# Varying an antibody interface against HypA

The target is the hydrogenase maturation factor HypA from Eubacteriales, a member of a protein family that helps deliver nickel to hydrogenases. The site combines two helical stretches with their neighbouring loops, and the binder is an antibody Fv.

Target sequence: MHEISVVYDAIRIASENGQKNNIKSINKIFMRIGEFSCINEKSLNFAFDLLKKDTICEDASIIVETIKAKSLCNYCNEEFFIDYTNKICPKCKRHSSNIIGGHEILVWKIEGE

Starting design: VH: QVQLVQSGAEVKKPGASVKVSCKASGYTFTNEFINWMRQAPGQGLEWMGWILPGFGETTYADKFQGRVTFTLDTSISTAYMELSRLRSDDTAVYYCARFYHGRVFTTILDIWGQGTLVTVSS VL: DVVMTQSPLSLPVTLGQPASISCRSSQSSSQGDGGITLHWYLQKPGQSPQLLIYEISNRFSGVPDRFSGSGSGTDFTLKISRVEAEDVGVYYCMQSRGLLKTFGQGTKLEIK

In silico complex, binder last:
Amino acid sequence: MHEISVVYDAIRIASENGQKNNIKSINKIFMRIGEFSCINEKSLNFAFDLLKKDTICEDASIIVETIKAKSLCNYCNEEFFIDYTNKICPKCKRHSSNIIGGHEILVWKIEGE
Amino acid sequence: QVQLVQSGAEVKKPGASVKVSCKASGYTFTNEFINWMRQAPGQGLEWMGWILPGFGETTYADKFQGRVTFTLDTSISTAYMELSRLRSDDTAVYYCARFYHGRVFTTILDIWGQGTLVTVSS
Amino acid sequence: DVVMTQSPLSLPVTLGQPASISCRSSQSSSQGDGGITLHWYLQKPGQSPQLLIYEISNRFSGVPDRFSGSGSGTDFTLKISRVEAEDVGVYYCMQSRGLLKTFGQGTKLEIK
């Protein structure tokens, strides 16, 4: 299950950046997670609560922003939102496999004191 | 104080399975990863994978995927490694080690068990 | 898959002389933002491995200052400024990529 690896990396990134900025305690870790990343938010939070103990992130929460999946139609040159069941371009009605968004897993902001 | 104590040496025949135990003491067992390694006679260390006791999730190195299983008994702070369908080239000393992440998130294998010799012979 | 290559594999050293062990990673780029870090272990005869150097250059508690680590990218070095009899054993580098671990083949240090 890669939620453990994602959380491990998030805590490492937050800890490194917190130390660089003389932050003594991290309060929030802001993440962008794509719909197609296969991340379960409940499992993510459970793993975070376990792994944050005895770290600079001990009192922190993860704030998740879900990124909708998107494709680029190679025929119409137009971006459109997709899901697992529907990847059809709304203009030309062709199936699109040029996925340009929805796999993100990244830390983009931390807050602390 | 902080210790990992492993079960004793084992002799097995090819095709059998072995289960090695690793009992932890002196720290909160659920909070730290347990890693498994092995070392064949005269050879180097190989990483086999890890388990996180509080979560119960595992990762296995590709070489061992499908033959190794990590399990737990949290009531006695013990991790187990089971290797199935043993071959003669599985003869090795097997180690458990704690993967400590600490306050500054410095992750190291700081405490190792004493090792368990598993001999696979016909 | 990452391969860690140590050199030399056998290192006979005269007592009191310096020793140097190199470790090279086959992978030059890190996973995600996690980065790759490197650790050094010593396995003395008949013992479990023990940590010497963590995160490239930090000596673990109780490790004498004659041991030092350096390196970056894919190339890393362990140096012993003056070899003592107690330094005999096999030295391993270990790469961590997040939670994944890869050992080098080992370098056997012995006194000539």

Numbering is sequential along each chain, with no antibody scheme applied. The structures and binding effects described here may be plausible, but all are computed rather than measured.

At the start, heavy-chain loops CDR-H1 and CDR-H2 gather around target Ile4 and Leu51, while CDR-H3 reaches from target Tyr8 to the loop containing Thr55. Each step edits the current lead, meaning the best design so far, and is compared with it.

## Step 1: Light-chain leucine 99 to lysine

Light-chain Leu99, in CDR-L3, rests against target Tyr8. The predicted change in binding with lysine is a large decrease, so the starting design remains the current lead. The variant cannot be placed reliably on the target. A charged side chain is probably a poor substitute for leucine's nonpolar surface beside this ring.

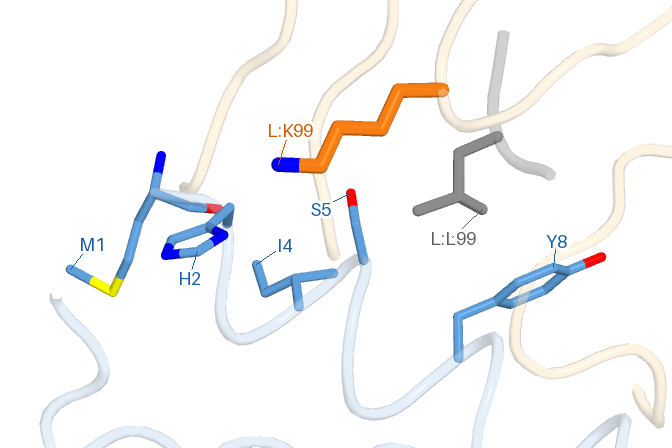
Light-chain leucine 99 to lysine, with the old side chain in gray, the new one in orange and target residues, including Ile4, Ser5 and Tyr8, in blue. Only one of the repeated predictions is pictured each time, with dashes for its possible hydrogen bonds; the text counts only contacts that most of the models share.

## Step 2: Heavy-chain leucine 52 to valine

Heavy-chain Leu52, in CDR-H2, nestles among target Ile4, Leu50 and Leu51. Binding-wise, the valine variant is predicted to be severely impaired, and it is dropped. No dependable bound structure emerges. Valine is also hydrophobic but is one carbon shorter, so it may fail to bridge the two helices.

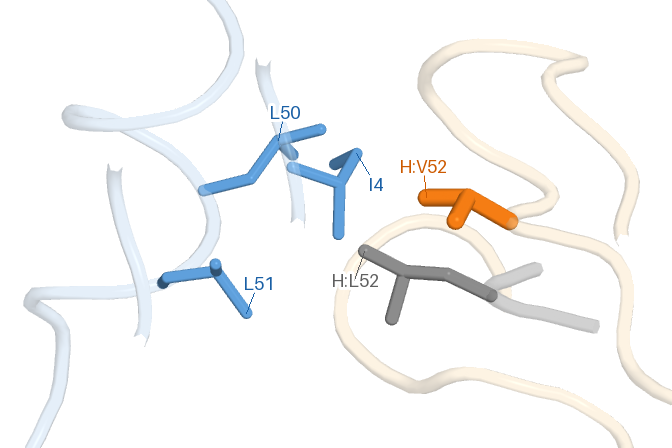
Heavy-chain leucine 52 to valine, beside target Ile4, Leu50 and Leu51.

## Step 3: Heavy-chain phenylalanine 33 to valine

Heavy-chain Phe33, in CDR-H1, lies against target Ile4 and Leu51. Following the edit to valine, the target is expected to be bound far worse than by the current lead, so phenylalanine stays. The new contacts are uncertain, but replacing a broad ring with a small branch plausibly leaves a gap in the hydrophobic patch.

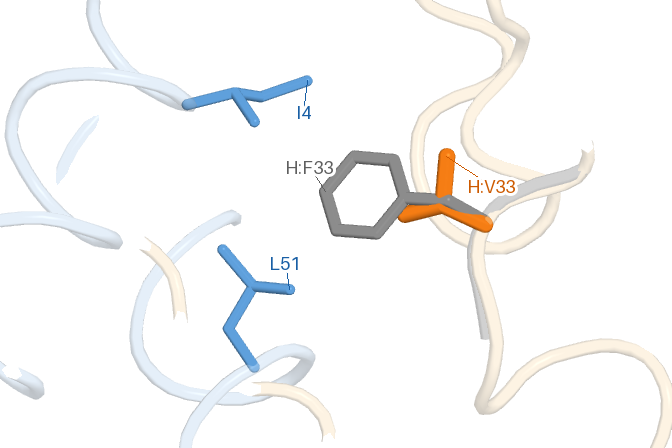
Heavy-chain phenylalanine 33 to valine, with target Ile4 and Leu51.

## Step 4: Heavy-chain tryptophan 50 to alanine

Heavy-chain Trp50, in CDR-H2, also contacts target Ile4. For the alanine variant, predicted affinity declines sharply, and the edit is set aside. Its position on the target is unresolved. The large indole ring may both cover Ile4 and brace neighbouring binder residues, which a methyl group could hardly do.

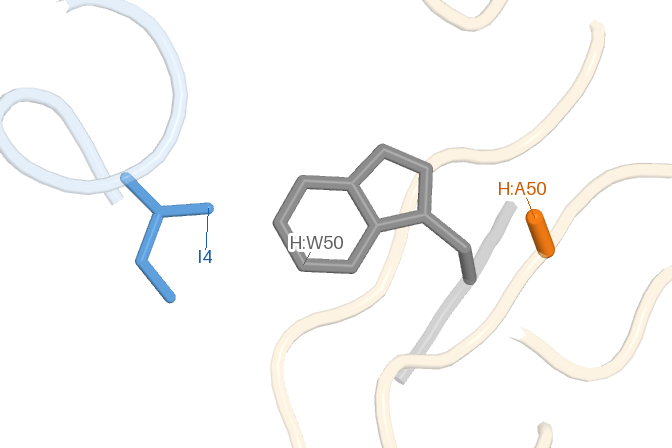
Heavy-chain tryptophan 50 to alanine, next to target Ile4.

## Step 5: Heavy-chain histidine 101 to tryptophan

Heavy-chain His101, in CDR-H3, hydrogen-bonds to the backbone of target Leu51 and Lys53. In this model, tryptophan appears to leave the antibody worse at binding, so histidine is retained. There is no trustworthy structure to inspect, though the larger ring may not fit where histidine makes those bonds.

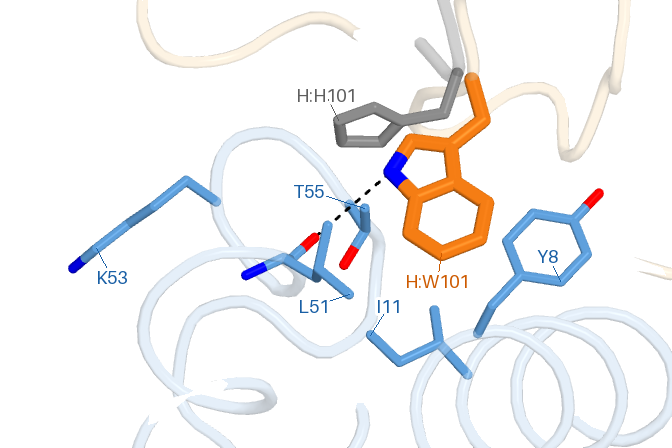
Heavy-chain histidine 101 to tryptophan, near target Leu51, Lys53 and Thr55.

## Step 6: Heavy-chain phenylalanine 105 to aspartate

Heavy-chain Phe105, in CDR-H3, sits among target Tyr8, Ile11, Arg12 and Thr55. Judged against the current lead, the aspartate variant's predicted hold is far looser, and it is discarded. Its bound arrangement is unclear. Although aspartate could in principle pair with Arg12, losing the ring and burying a charge probably cost much more.

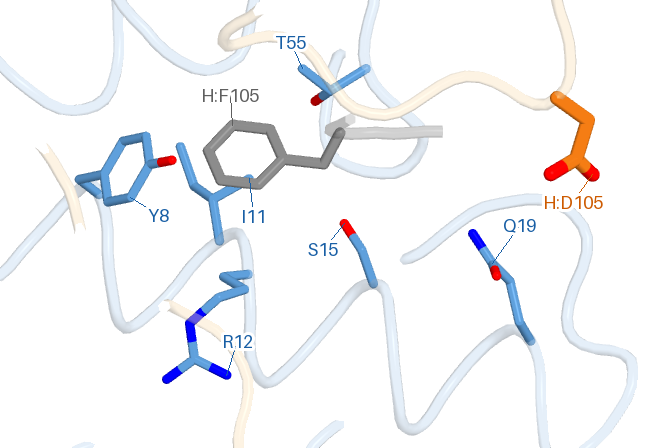
Heavy-chain phenylalanine 105 to aspartate, among target Tyr8, Ile11, Arg12 and Thr55.

## Step 7: Heavy-chain glutamate 32 to arginine

Heavy-chain Glu32, in CDR-H1, has no lasting contact with the target. The computed change in binding with arginine is an increase, and this variant becomes the current lead.

Arg32 just grazes target Lys53 and Asp54. Elsewhere, heavy-chain Asn31 gains contact with target Leu50, while heavy-chain Arg103 loses its backbone hydrogen bond to target Asp54 and its packing against Thr55. The likely benefit is electrostatic, since a positive charge replaces a negative one near Asp54, and charges can interact without close packing.

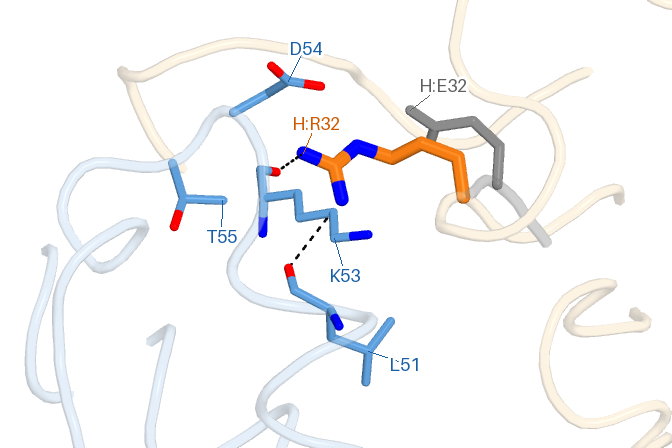
Heavy-chain glutamate 32 to arginine, near target Lys53 and Asp54.

## Step 8: Heavy-chain threonine 107 to isoleucine

In the current lead, heavy-chain Thr107 of CDR-H3 leans on target Tyr8. In terms of predicted binding, the isoleucine variant is essentially unchanged, so threonine stays. Isoleucine meets the same ring, and heavy-chain Arg103 regains its backbone bond with target Asp54. Both threonine and isoleucine branch close to the backbone, and either shape seems adequate here.

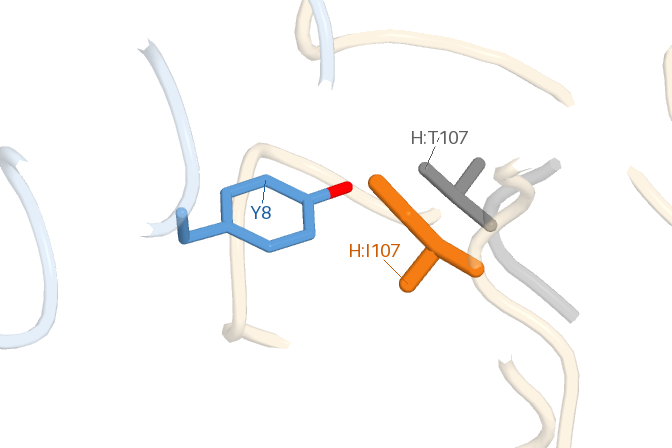
Heavy-chain threonine 107 to isoleucine, beside target Tyr8.

## Step 9: Heavy-chain arginine 103 to tryptophan

Heavy-chain Arg103, in CDR-H3, now donates a hydrogen bond to the backbone of target Lys24. After the edit to tryptophan, the target is predicted to be bound much more weakly, and the current lead stands. The variant has no reliable placement. A rigid, bulky ring may be hard to accommodate where a flexible, positive side chain runs along the target's loops.

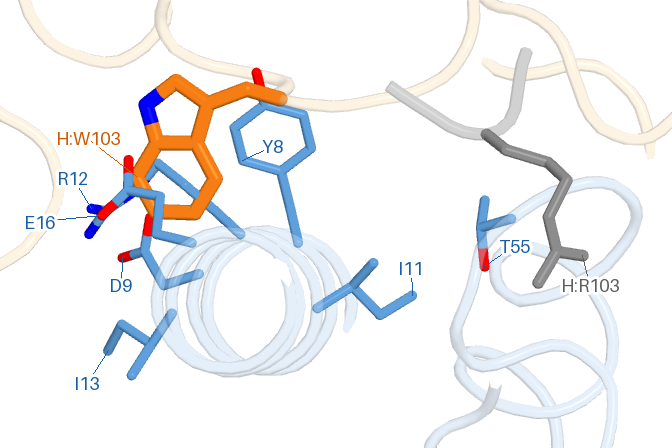
Heavy-chain arginine 103 to tryptophan, with target residues including Tyr8, Arg12 and Thr55.

## Step 10: Heavy-chain glycine 102 to glutamine

Heavy-chain Gly102, in CDR-H3, lightly brushes target Asp54 and Thr55. With glutamine, computed affinity falls steeply, so glycine is kept. No new contacts can be assigned with confidence. Glycine takes little room and allows backbone angles that other residues resist, and this loop may depend on either property.

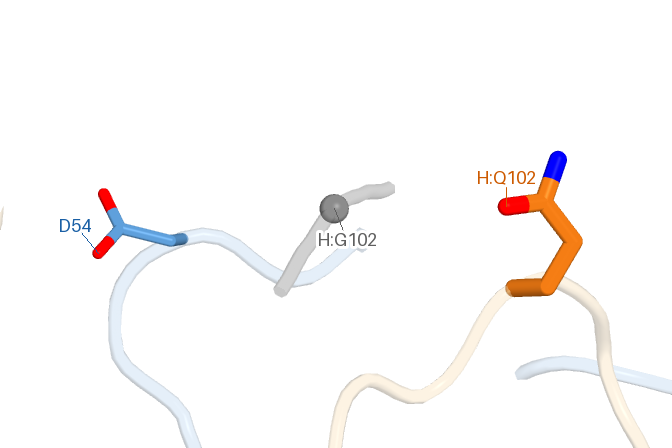
Heavy-chain glycine 102 to glutamine, near target Asp54.

## Step 11: Light-chain leucine 99 to glutamine

Light-chain Leu99 still lies against target Tyr8. As modelled, glutamine appears to make the antibody far worse at binding, and the edit is dropped. The bound geometry is again uncertain. Since neutral glutamine fares badly just as lysine does, the loss of hydrophobic packing is a likelier explanation than charge alone.

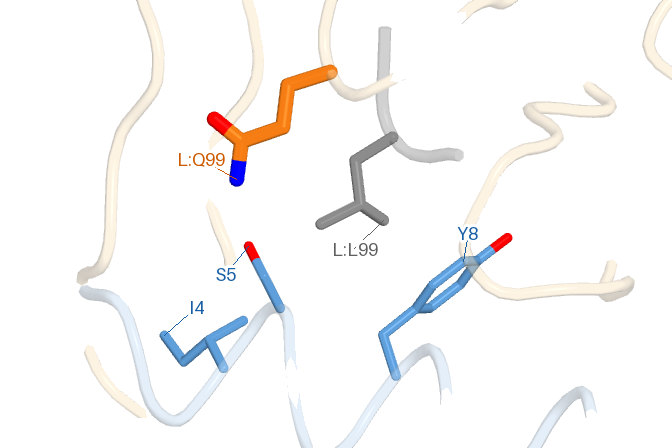
Light-chain leucine 99 to glutamine, with target Ile4, Ser5 and Tyr8.

## Step 12: Heavy-chain valine 104 to tyrosine

Heavy-chain Val104, in CDR-H3, makes no consistent target contact. Compared with the current lead, the tyrosine variant has a firmer predicted hold, and the edit is carried forward alongside heavy-chain Arg32.

Tyr104 reaches target Gln19 and Ile56. Heavy-chain Arg103 gains packing against target Thr55 and a backbone-to-backbone hydrogen bond with Ile56, while heavy-chain Thr107 recovers a hydrogen bond to target Tyr8. The ring probably covers surface that valine cannot reach and helps seat the whole loop.

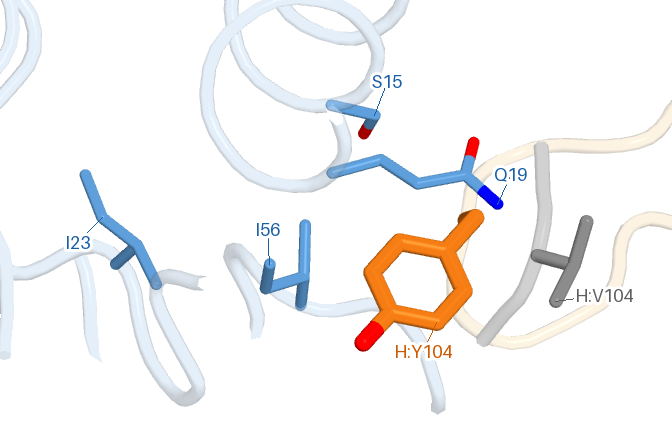
Heavy-chain valine 104 to tyrosine, among target Ser15, Gln19, Ile23 and Ile56.

## Step 13: Heavy-chain glycine 102 to valine

Heavy-chain Gly102 still only skims target Asp54 and Thr55. The predicted effect of valine is a large decrease in binding, so the current lead is unchanged.

Valine finds no stable contact, and neighbouring heavy-chain Arg103 loses its hydrogen bonds to the backbone of target Lys24 and Thr55, along with its packing against Thr55. Together with the glutamine result, this suggests that a side chain here, whether polar or nonpolar, disturbs the loop's fit.

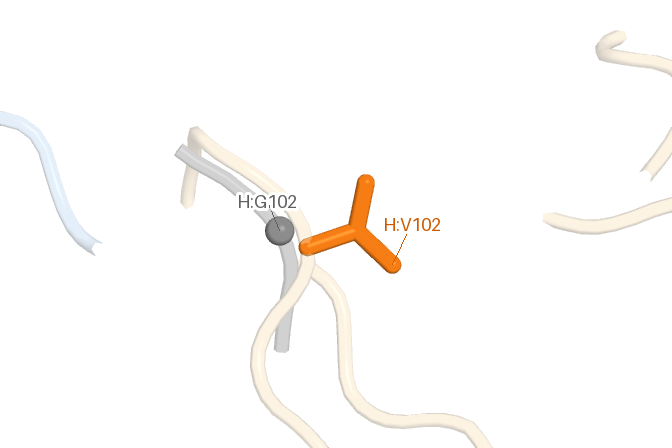
Heavy-chain glycine 102 to valine, with no target residue near enough to be drawn.

## Step 14: Heavy-chain tyrosine 104 to phenylalanine

Heavy-chain Tyr104 rests on target Gln19 and Ile56, and this edit removes only its hydroxyl group. Binding-wise, the variant is predicted to be about the same, and tyrosine stays. Phenylalanine keeps both contacts, although heavy-chain Arg103 loses its hydrogen bond and packing with target Thr55. The ring therefore seems to matter more than the hydroxyl.

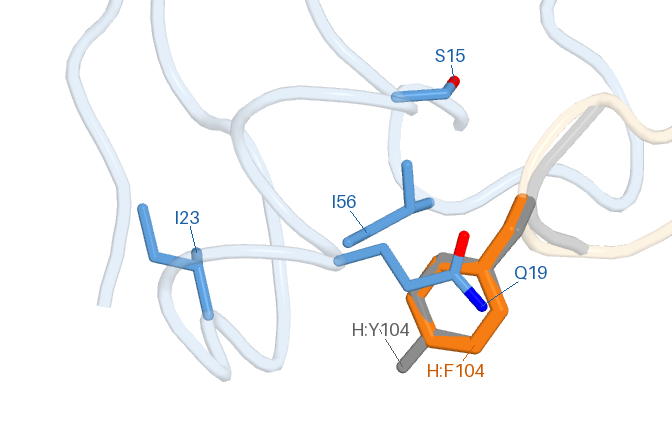
Heavy-chain tyrosine 104 to phenylalanine, among target Ser15, Gln19, Ile23 and Ile56.

## Step 15: Heavy-chain tryptophan 50 to phenylalanine and glycine 54 to leucine

In CDR-H2, heavy-chain Trp50 contacts target Ile4, and heavy-chain Gly54 just reaches target Phe46 and Leu50. Following both edits, the target is expected to be bound far worse than by the current lead, and neither is kept. No convincing complex emerges. The smaller ring might leave a gap, or leucine might crowd the helix, but their effects cannot be separated.

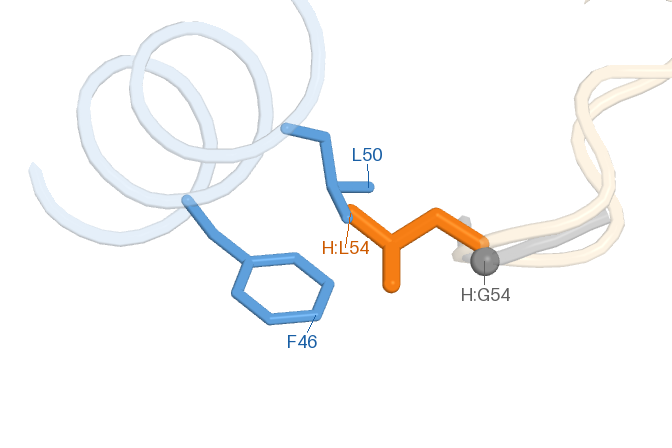
Heavy-chain glycine 54 to leucine, beside target Phe46 and Leu50.

## Step 16: Heavy-chain arginine 103 to lysine

Heavy-chain Arg103 hydrogen-bonds to the backbone of target Lys24 and Thr55, lies against Thr55 and Ile56, and pairs its own backbone with that of Ile56. For the lysine variant, predicted affinity holds roughly steady, and arginine remains.

Lysine keeps only the packing and backbone bond with target Ile56. Arginine's extra bonds thus seem dispensable. Given the tryptophan result, a flexible, positive side chain may be what counts.

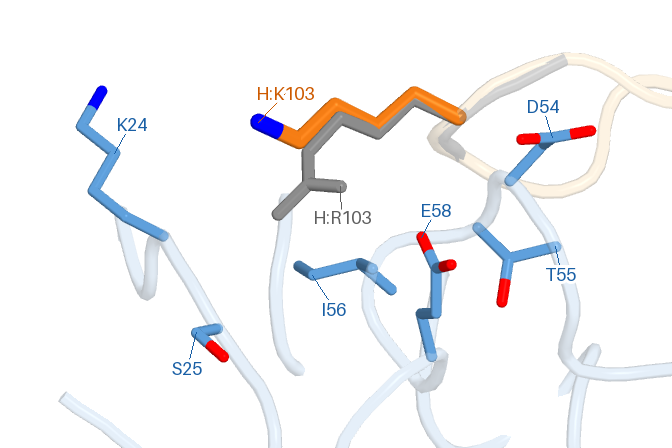
Heavy-chain arginine 103 to lysine, near target Lys24, Thr55, Ile56 and Glu58.

## Step 17: Heavy-chain phenylalanine 55 to tyrosine and phenylalanine 99 to leucine

Heavy-chain Phe55, in CDR-H2, contacts target Ile4, Ser43 and Phe46, while heavy-chain Phe99, in CDR-H3, meets target Tyr8. In this model, the two edits appear to leave the antibody better at binding, and both are carried forward.

Tyr55 keeps target Ile4 and Phe46 and trades Ser43 for Ala47 and Leu50. Heavy-chain Leu99 has no persistent target contact. Tyrosine may cover the helix better, or leucine may ease crowding near Tyr8, but neither edit is tested alone, so the credit belongs to the pair.

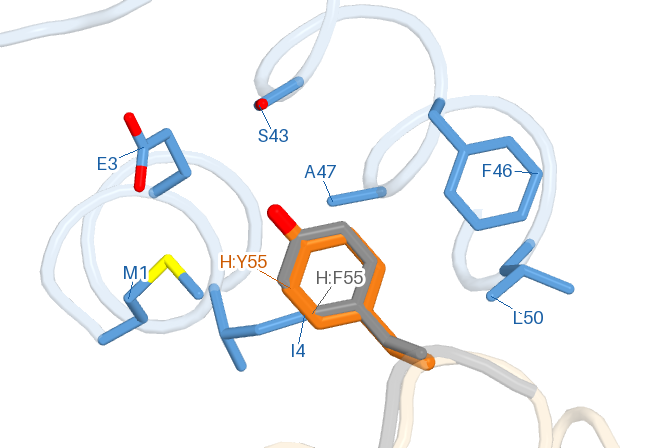
Heavy-chain phenylalanine 55 to tyrosine, with target Ile4, Ser43, Phe46, Ala47 and Leu50.

## The final design

The best design overall is the variant from step 17: VH: QVQLVQSGAEVKKPGASVKVSCKASGYTFTNRFINWMRQAPGQGLEWMGWILPGYGETTYADKFQGRVTFTLDTSISTAYMELSRLRSDDTAVYYCARLYHGRYFTTILDIWGQGTLVTVSS VL: DVVMTQSPLSLPVTLGQPASISCRSSQSSSQGDGGITLHWYLQKPGQSPQLLIYEISNRFSGVPDRFSGSGSGTDFTLKISRVEAEDVGVYYCMQSRGLLKTFGQGTKLEIK

It differs from the start by heavy-chain Arg32, Tyr55, Leu99 and Tyr104. Its predicted binding is far better than that of the starting design, and confidence in its modelled interface is moderate.

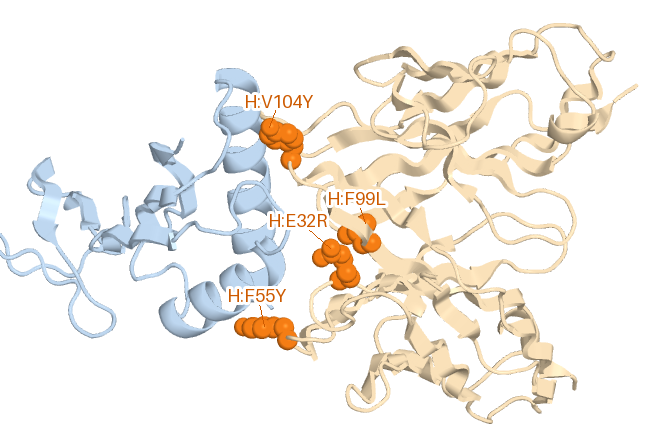
The whole final complex, with the target in pale blue, the binder in pale orange and side chains that differ from the start as orange spheres.

## What this target wants from a binder

The predictions favor substantial hydrophobic side chains over the target's helices. Heavy-chain Phe33, Trp50 and Leu52 surround target Ile4, while heavy-chain Phe105 and light-chain Leu99 meet target Tyr8. Heavy-chain position 107 accepts threonine or isoleucine, and heavy-chain Tyr55 and Leu99 are favored as a pair.

Along the target's loops, the predictions favor three heavy-chain features: arginine at 32, which forms a salt bridge with target Asp54 in the final model; arginine or lysine at 103, alongside target Ile56; and tyrosine or phenylalanine at 104, against target Gln19 and Ile56.

They argue against shrinking the side chains around target Ile4, or swapping the hydrophobic partners of target Tyr8 for polar or charged ones. Within heavy-chain CDR-H3, they also disfavor tryptophan at 101 or 103, and giving up glycine at 102.